# Antibody edits against a putative BlaI family regulator

The antibody Fv covers a mixed surface of helices, loops and strands, where acidic side chains lie among small hydrophobic patches. That surface belongs to the target, a putative BlaI family transcriptional regulator from Actinomycetes. Every structure and binding effect here is computed, not measured.

Target sequence: MASGGFGELESVVMDTVWSAAEPVSVRQVREVIAAERQIAYTTVMTTMDNLHRKGWLDRERQGKAYLYWPTLTREQYSAGQMRAALDAGGRAEDVLARFIETMTPAQSQRLREALRQRPRGIDHPDPHS

Starting antibody: VH: QVQLQESGPGLVKPSETLSLTCTVSGFSSKYLKIHWVRQAPGKGLEWLGVINNNGDTTYNTPFTSRLTISVDTSKNQFSLKLSSVTAADTAVYYCARFLDEDGGHWGQGTLVTVSS VL: EIVLTQSPDFQSVTPKEKVTITCRASQSVLDYLHWYQQKPDQSPKLLIKHASESLSGIPSRFSGSGSGTDFTLTINSLEAEDAATYYCQQSLGKPVTFGQGTKLEIK

A model of the two together, with the target as the first chain:
Amino acid sequence: MASGGFGELESVVMDTVWSAAEPVSVRQVREVIAAERQIAYTTVMTTMDNLHRKGWLDRERQGKAYLYWPTLTREQYSAGQMRAALDAGGRAEDVLARFIETMTPAQSQRLREALRQRPRGIDHPDPHS
Amino acid sequence: QVQLQESGPGLVKPSETLSLTCTVSGFSSKYLKIHWVRQAPGKGLEWLGVINNNGDTTYNTPFTSRLTISVDTSKNQFSLKLSSVTAADTAVYYCARFLDEDGGHWGQGTLVTVSS
Amino acid sequence: EIVLTQSPDFQSVTPKEKVTITCRASQSVLDYLHWYQQKPDQSPKLLIKHASESLSGIPSRFSGSGSGTDFTLTINSLEAEDAATYYCQQSLGKPVTFGQGTKLEIK
């Protein structure tokens, strides 16, 4: 499991899927990407099949085609990447302190509000205990 | 047969929170996405946002600070809360499933009037 | 945001005539453009999906065409019951957007 997340084409596919208003077919994803560059249908299909096998897309047949949707939102994916970095980094408290230093005042305000609204009992166990 | 029905108070005072529920029945897909759309009297359709049965939401940009859409999966109920309402929020509110093989499914709509 | 502009805003039409309503998108929506009918005090009803796909239970006099930025809804032989407001909707991307509507009256 590489630390870089998605490959270049996988990232473009996931961006397309996350941006769509409804579940998407391979044809729809290919058509969106094709507005910017040439790409074969089979390349998009293989990429989406691989993302499905990896668990990043789910699907269901509707009529003659599969429709795909993401298993996580863009924000949930990004939070997972942040969690992985926190777990793989040195001391979690020090990593969090460095992350907080990067925040704008507006982001800091939103984080403080999010922390006040956090339900009791959802805290993750401290890995250093 | 997918059926949707909106419910909630028809009158809300300015500055308060508008709260609506959409009850969904008859679906068999493992994926359900419910959109909220409103229509001010005599006006067109305005998309507010969408939620899936996992609780993942996207809101239309003008509403991101005031709108909360949520789901109670145990009851197949989707909720909409719009805070700090003004008369401009007076509208018929719809919940809808846009596209499937049987076409789109919309609730009957519920009028919410914002008035003192 | 993708803006959809319908034309005309209003049309008074005679029964049995052919009626054409257009929808122009501010950027390509491919074929992810859908048409709805809304009668007074009723919810919108989907007529045509994906620019031209027919739906079960919708009279065959309704048809759609177009792709990209320019779309047309056609009612080939207007019936009195077709008096309504018609909306186009794009679902290619979020936010989902609707045209401003076209009101048809029978006369």

Numbering runs sequentially along each chain. Each mutant is compared with the parent sequence, meaning the best design so far, and its edits carry forward only where stated.

1. Q: What comes of serine in place of light-chain Asp31 and phenylalanine in place of light-chain Tyr32? The aspartate pairs with target Arg27 but sits near target Glu31; the tyrosine rests against target Gln28. A: Predicted affinity is much higher, and both edits carry forward. Serine hydrogen-bonds to target Glu31 and phenylalanine adds target Val32, although light-chain Lys94 loses a backbone bond to target Ser19. Relief of charge repulsion and extra hydrophobic contact may both contribute.

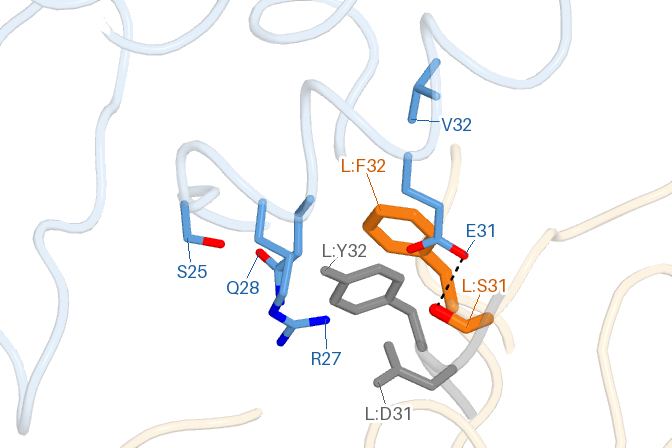
Light-chain Ser31 and Phe32 near target Arg27, Gln28, Glu31 and Val32, with old side chains gray, new ones orange and target residues blue. Each close-up shows one of several predicted models, with close polar atoms joined by dashes; the text follows the consensus of the predictions, so the two can differ.

2. Q: What about tyrosine in place of heavy-chain His35 and glutamine in place of heavy-chain Glu101? The originals hydrogen-bond to target Glu22 and the target Gly63 backbone, respectively. A: This mutant underperforms in silico. Tyrosine keeps the Glu22 bond and adds one to the target Ala21 backbone, while glutamine bonds to the target Gln62 backbone instead. These contacts do not explain the decline.

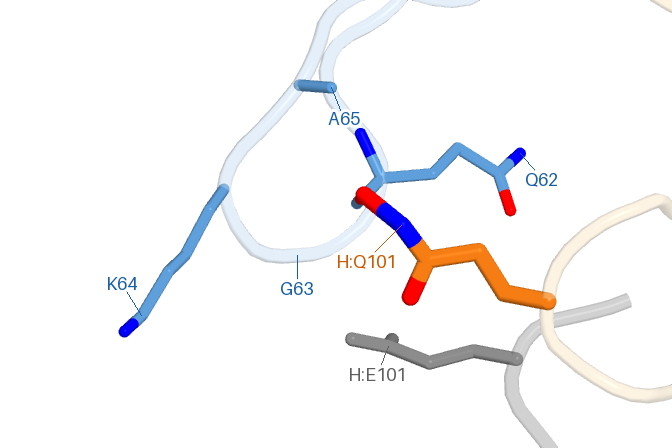
Glutamine in place of heavy-chain Glu101, near target Gln62 and Gly63.

3. Q: Light-chain Ser31 bonds to target Glu31, and light-chain Glu53 forms a salt bridge with target Arg27. What happens with glycine in place of Ser31 and isoleucine in place of Glu53? A: The pair is predicted to weaken binding greatly. Glycine retains only a backbone bond, and isoleucine makes no lasting contact. Losing two polar links to one helix is the likely cause.

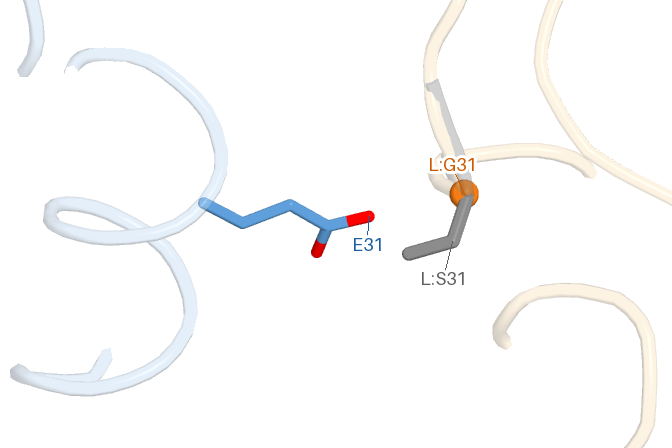
Glycine in place of light-chain Ser31, beside target Glu31.

4. Q: How does the heavy chain take tyrosine in place of Ser28 and threonine in place of Arg97? These only graze target Glu60 and Gln62, respectively. A: The change is predicted to be harmless, with no gain. Neither replacement holds a steady contact, suggesting that both positions are peripheral.

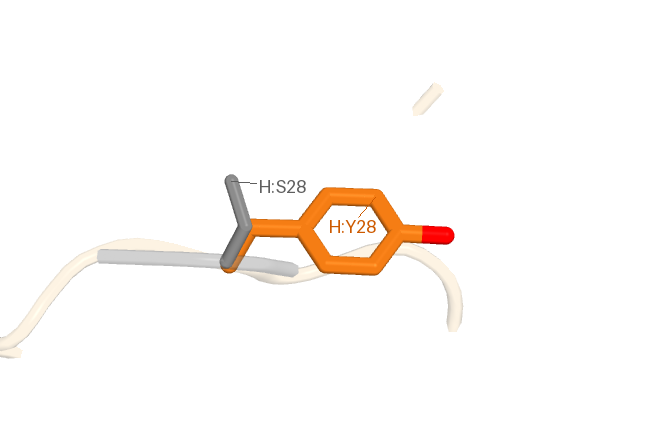
Tyrosine in place of heavy-chain Ser28, with no target residue near enough to draw.

5. Q: What follows from lysine in place of heavy-chain Ser29 and tyrosine in place of heavy-chain Lys30? Both originals bond to target Glu60; Lys30 also engages the target's Asp58 by charge, Arg59 by hydrogen bond and Trp69 by packing. A: Predicted affinity is lower. Only tyrosine's contact with Trp69 remains, so the cost probably lies in giving up every polar link these positions make to the strand.

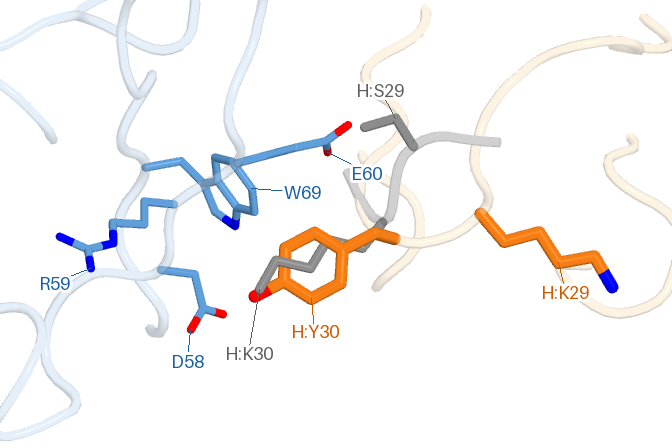
New heavy-chain Lys29 and Tyr30 near target Asp58, Arg59, Glu60 and Trp69.

6. Q: Heavy-chain Glu101 meets target Gln62 and Gly63, while light-chain Gly93 brushes target Ser19 and Ala21. What of aspartate in place of Glu101 and lysine in place of Gly93? A: Predicted affinity is essentially unchanged. Aspartate loses the Gly63 bond and the new lysine only skims Ser19. Light-chain Lys94 regains its Ser19 backbone bond, perhaps compensating.

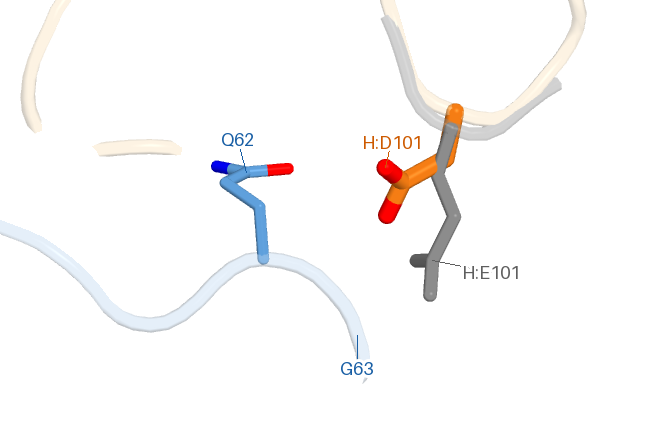
Aspartate in place of heavy-chain Glu101, near target Gln62 and Gly63.

7. Q: How does the light chain fare with threonine in place of Leu30 and tyrosine in place of Phe32? Leucine lies against target Glu31 and Val32, phenylalanine against target Gln28 and Val32. A: The edits are expected to reduce affinity. Threonine keeps leucine's partners; tyrosine bonds to the Gln28 backbone but leaves Val32. Added hydroxyls may suit this hydrophobic patch poorly.

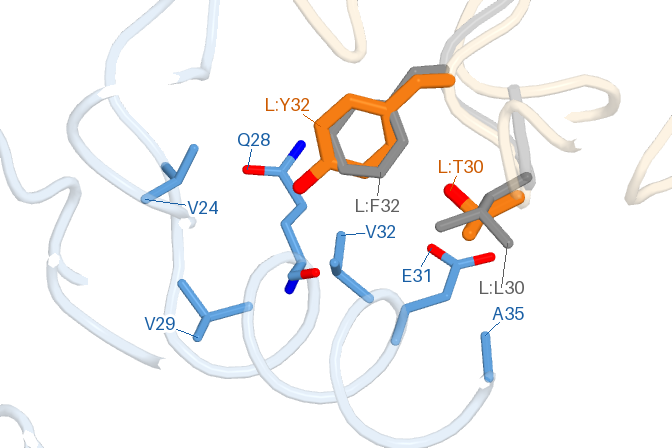
New light-chain Thr30 and Tyr32 near target Gln28, Glu31 and Val32.

8. Q: And lysine in place of light-chain Phe32, with isoleucine in place of light-chain Val96? The ring covers target Gln28 and Val32, and the valine just reaches target Ala21. A: This mutant underperforms badly in silico. Isoleucine settles against Ala21, but lysine only grazes target Val24 and Gln28, and light-chain Ser91 and Lys94 each lose a bond to the target backbone. The missing aromatic packing is a plausible contributor.

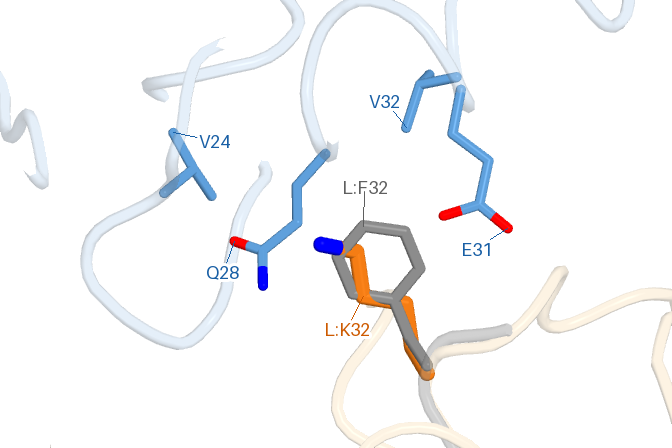
Lysine in place of light-chain Phe32, near target Val24, Gln28 and Val32.

9. Q: Light-chain Ser31 bonds to target Glu31; light-chain Lys94 bonds to the target Trp18 backbone and touches target Ala21. What about aspartate in place of Ser31 and arginine in place of Lys94? A: The combination is predicted to be very harmful. No reliable bound arrangement emerges, so new contacts cannot be described. Renewed repulsion may contribute, but the starting antibody docks in the model with that same aspartate.

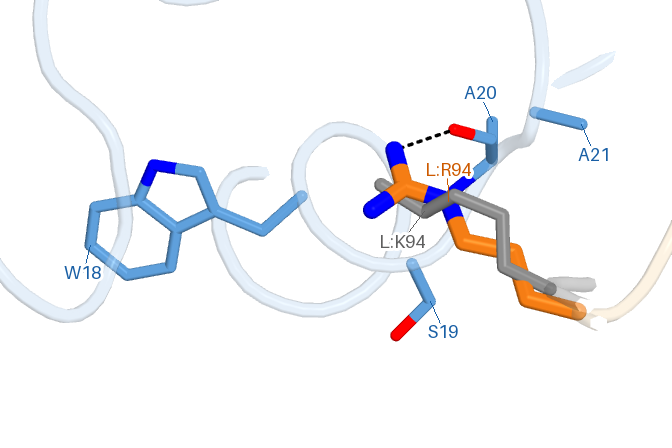
Arginine in place of light-chain Lys94, with target Trp18 through Ala21.

10. Q: What happens with threonine in place of light-chain Ser91 and glutamine in place of light-chain Gly93? Serine shares a backbone bond with target Ala21, while glycine scarcely meets target Ser19 and Ala21. A: The mutant outperforms the parent sequence in silico and replaces it. Threonine keeps the bond and nestles against Ala21, glutamine rests on Ser19, and light-chain Lys94 recovers its Ser19 backbone bond. A closer fit around this segment probably helps.

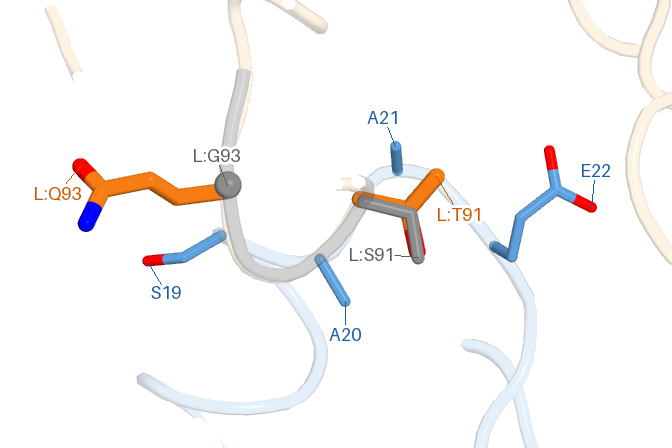
New light-chain Thr91 and Gln93 beside target Ser19 through Glu22.

11. Q: Heavy-chain Glu101 bonds to the target Gly63 backbone, and light-chain Gln93 rests on target Ser19. What of histidine in place of Glu101 and serine in place of Gln93? A: Predicted affinity stays about level. Both replacements make only glancing contact, which suggests that neither original interaction is essential.

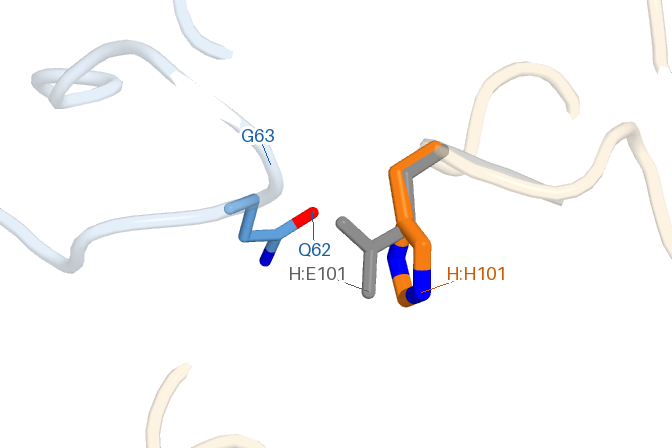
Histidine in place of heavy-chain Glu101, near target Gln62 and Gly63.

12. Q: How does the heavy chain respond to glutamine in place of Asp56 and histidine in place of Phe98? Aspartate touches target Thr73 and bonds to target Gln76; phenylalanine leans on target Glu22. A: The edits are predicted to weaken binding. Glutamine keeps both partners and adds a bond to the target Thr71 backbone. Histidine shifts to target Pro23 and Gln62, heavy-chain Leu99 gains a backbone bond to Glu22, and heavy-chain Glu101 loses its bond. The new bonds may not repay the lost phenylalanine packing.

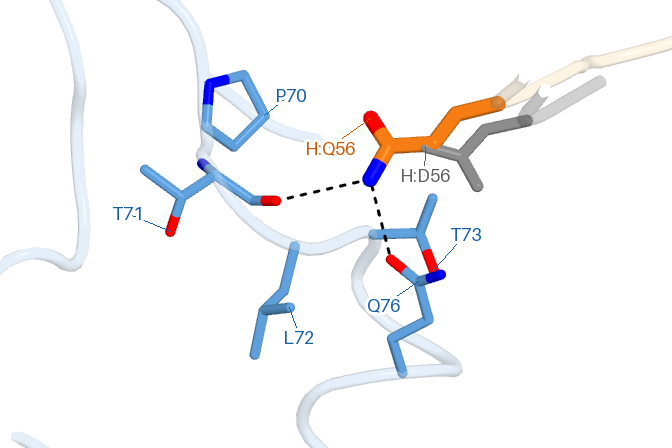
Glutamine in place of heavy-chain Asp56, near target Thr71, Thr73 and Gln76.

13. Q: Heavy-chain Asp56 meets target Thr73 and Gln76, and heavy-chain Leu99 lies against target Glu22. What comes of serine in place of Asp56 and asparagine in place of Leu99? A: Predicted affinity is lower. Asparagine keeps Glu22, adding a backbone bond to it and contact with target Pro23, but serine hardly reaches either partner. Its shorter reach may account for the loss.

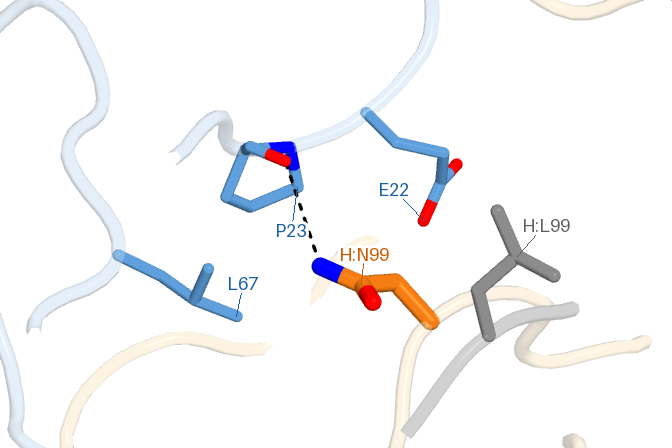
Asparagine in place of heavy-chain Leu99, near target Glu22, Pro23 and Leu67.

14. Q: What about serine in place of both heavy-chain Lys30 and heavy-chain Glu101? Lysine engages target Asp58, Arg59, Glu60 and Trp69; glutamate bonds to target Gly63. A: The pair is predicted to be harmless, though no better. Ser30 bonds to Glu60 through backbone and side chain, and the Ser101 backbone bonds to target Gln62. Holding Glu60 may make the Asp58 salt bridge dispensable.

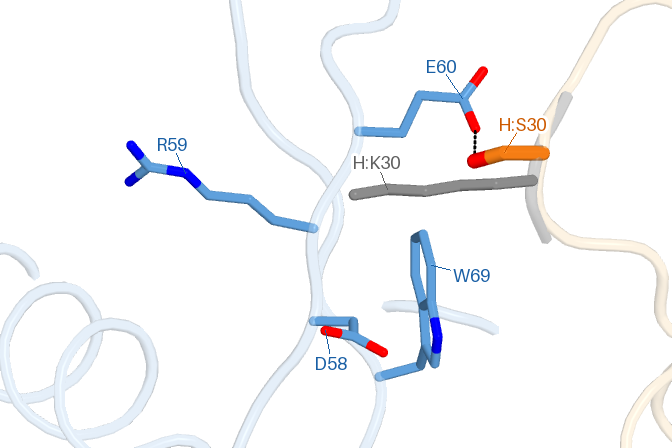
Serine in place of heavy-chain Lys30, near target Asp58, Glu60 and Trp69.

15. Q: And phenylalanine in place of heavy-chain Leu99, with serine in place of heavy-chain Glu101? The originals contact target Glu22 and Gly63, respectively. A: The mutant roughly matches the parent sequence in silico. Phenylalanine covers Glu22 as leucine does, while serine merely brushes target Gln62. Either hydrophobic side chain seems to serve.

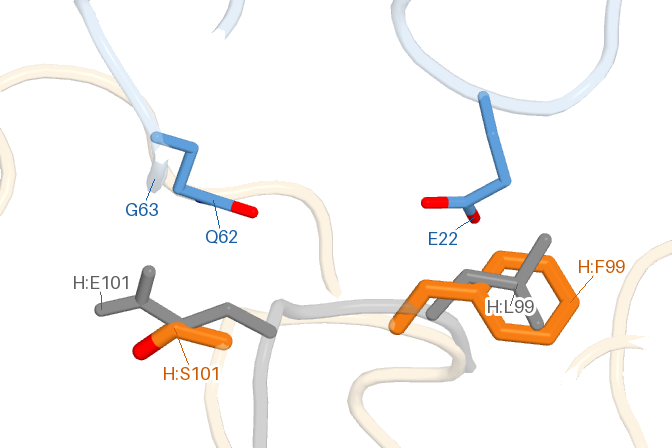
New heavy-chain Phe99 and Ser101 near target Glu22, Gln62 and Gly63.

16. Q: Heavy-chain Tyr31 sits against target Pro23 and Trp69, light-chain Leu30 against target Glu31 and Val32. What follows from phenylalanine in place of Tyr31 and valine in place of Leu30? A: The edits are expected to enhance affinity, and both are kept. Each retains its partners. Light-chain Phe32 adds target Val24 and light-chain Lys94 bonds to the target Ala20 backbone, while light-chain Ser31 loses its backbone bond. Slightly smaller side chains may let the surfaces settle together better.

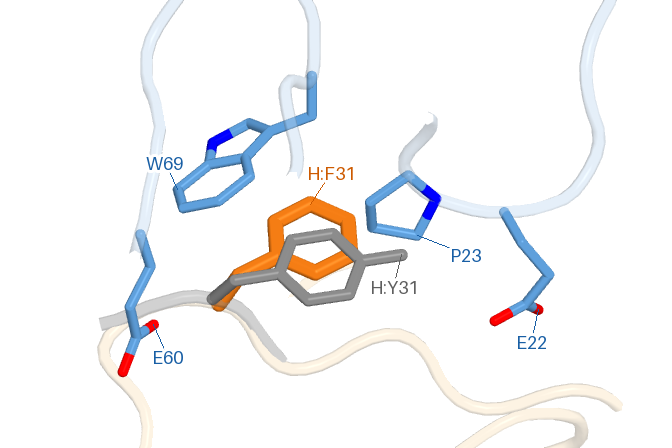
Phenylalanine in place of heavy-chain Tyr31, near target Pro23 and Trp69.

Mutant 16 is the best design overall, with a confidently modelled interface and far higher predicted affinity than the start. It carries heavy-chain Phe31 and light-chain Val30, Ser31, Phe32, Thr91 and Gln93.

Final antibody: VH: QVQLQESGPGLVKPSETLSLTCTVSGFSSKFLKIHWVRQAPGKGLEWLGVINNNGDTTYNTPFTSRLTISVDTSKNQFSLKLSSVTAADTAVYYCARFLDEDGGHWGQGTLVTVSS VL: EIVLTQSPDFQSVTPKEKVTITCRASQSVVSFLHWYQQKPDQSPKLLIKHASESLSGIPSRFSGSGSGTDFTLTINSLEAEDAATYYCQQTLQKPVTFGQGTKLEIK

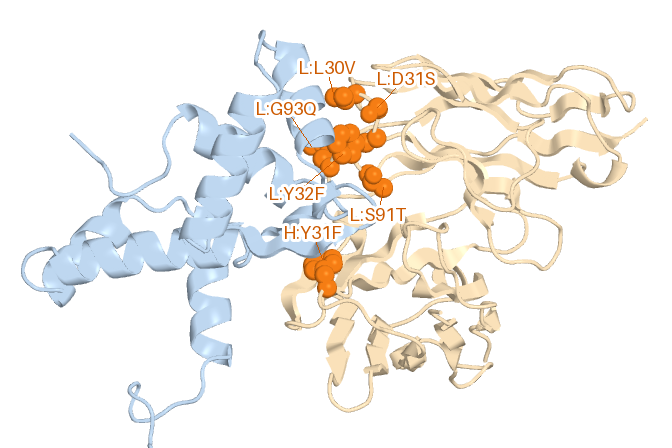
The whole final complex, with the target pale blue, the antibody pale orange and side chains that differ from the start as orange spheres.

What does this target want? Since the edits come in pairs, single-position preferences are inferences. Along the helix from target Arg27 to Val32, the predictions favor a light chain with nonpolar Val30 and Phe32, a neutral hydrogen-bonding Ser31, and Glu53 for the salt bridge. Around target Trp18 to Ala21, they favor light-chain Thr91 for packing and Lys94 for bonds to the backbone.

In the heavy chain, they favor Phe31 against target Pro23 and Trp69; His35, Phe98 and a hydrophobic residue 99 around target Glu22; Asp56 reaching target Gln76; and hydrogen bonds from positions 29 and 30 to target Glu60. Heavy-chain position 101 and light-chain position 93 appear tolerant. The predictions argue against an acid facing target Glu31, polar or charged replacements over target Val32, and stripping away the polar links to target Arg27, Glu31 and Glu60.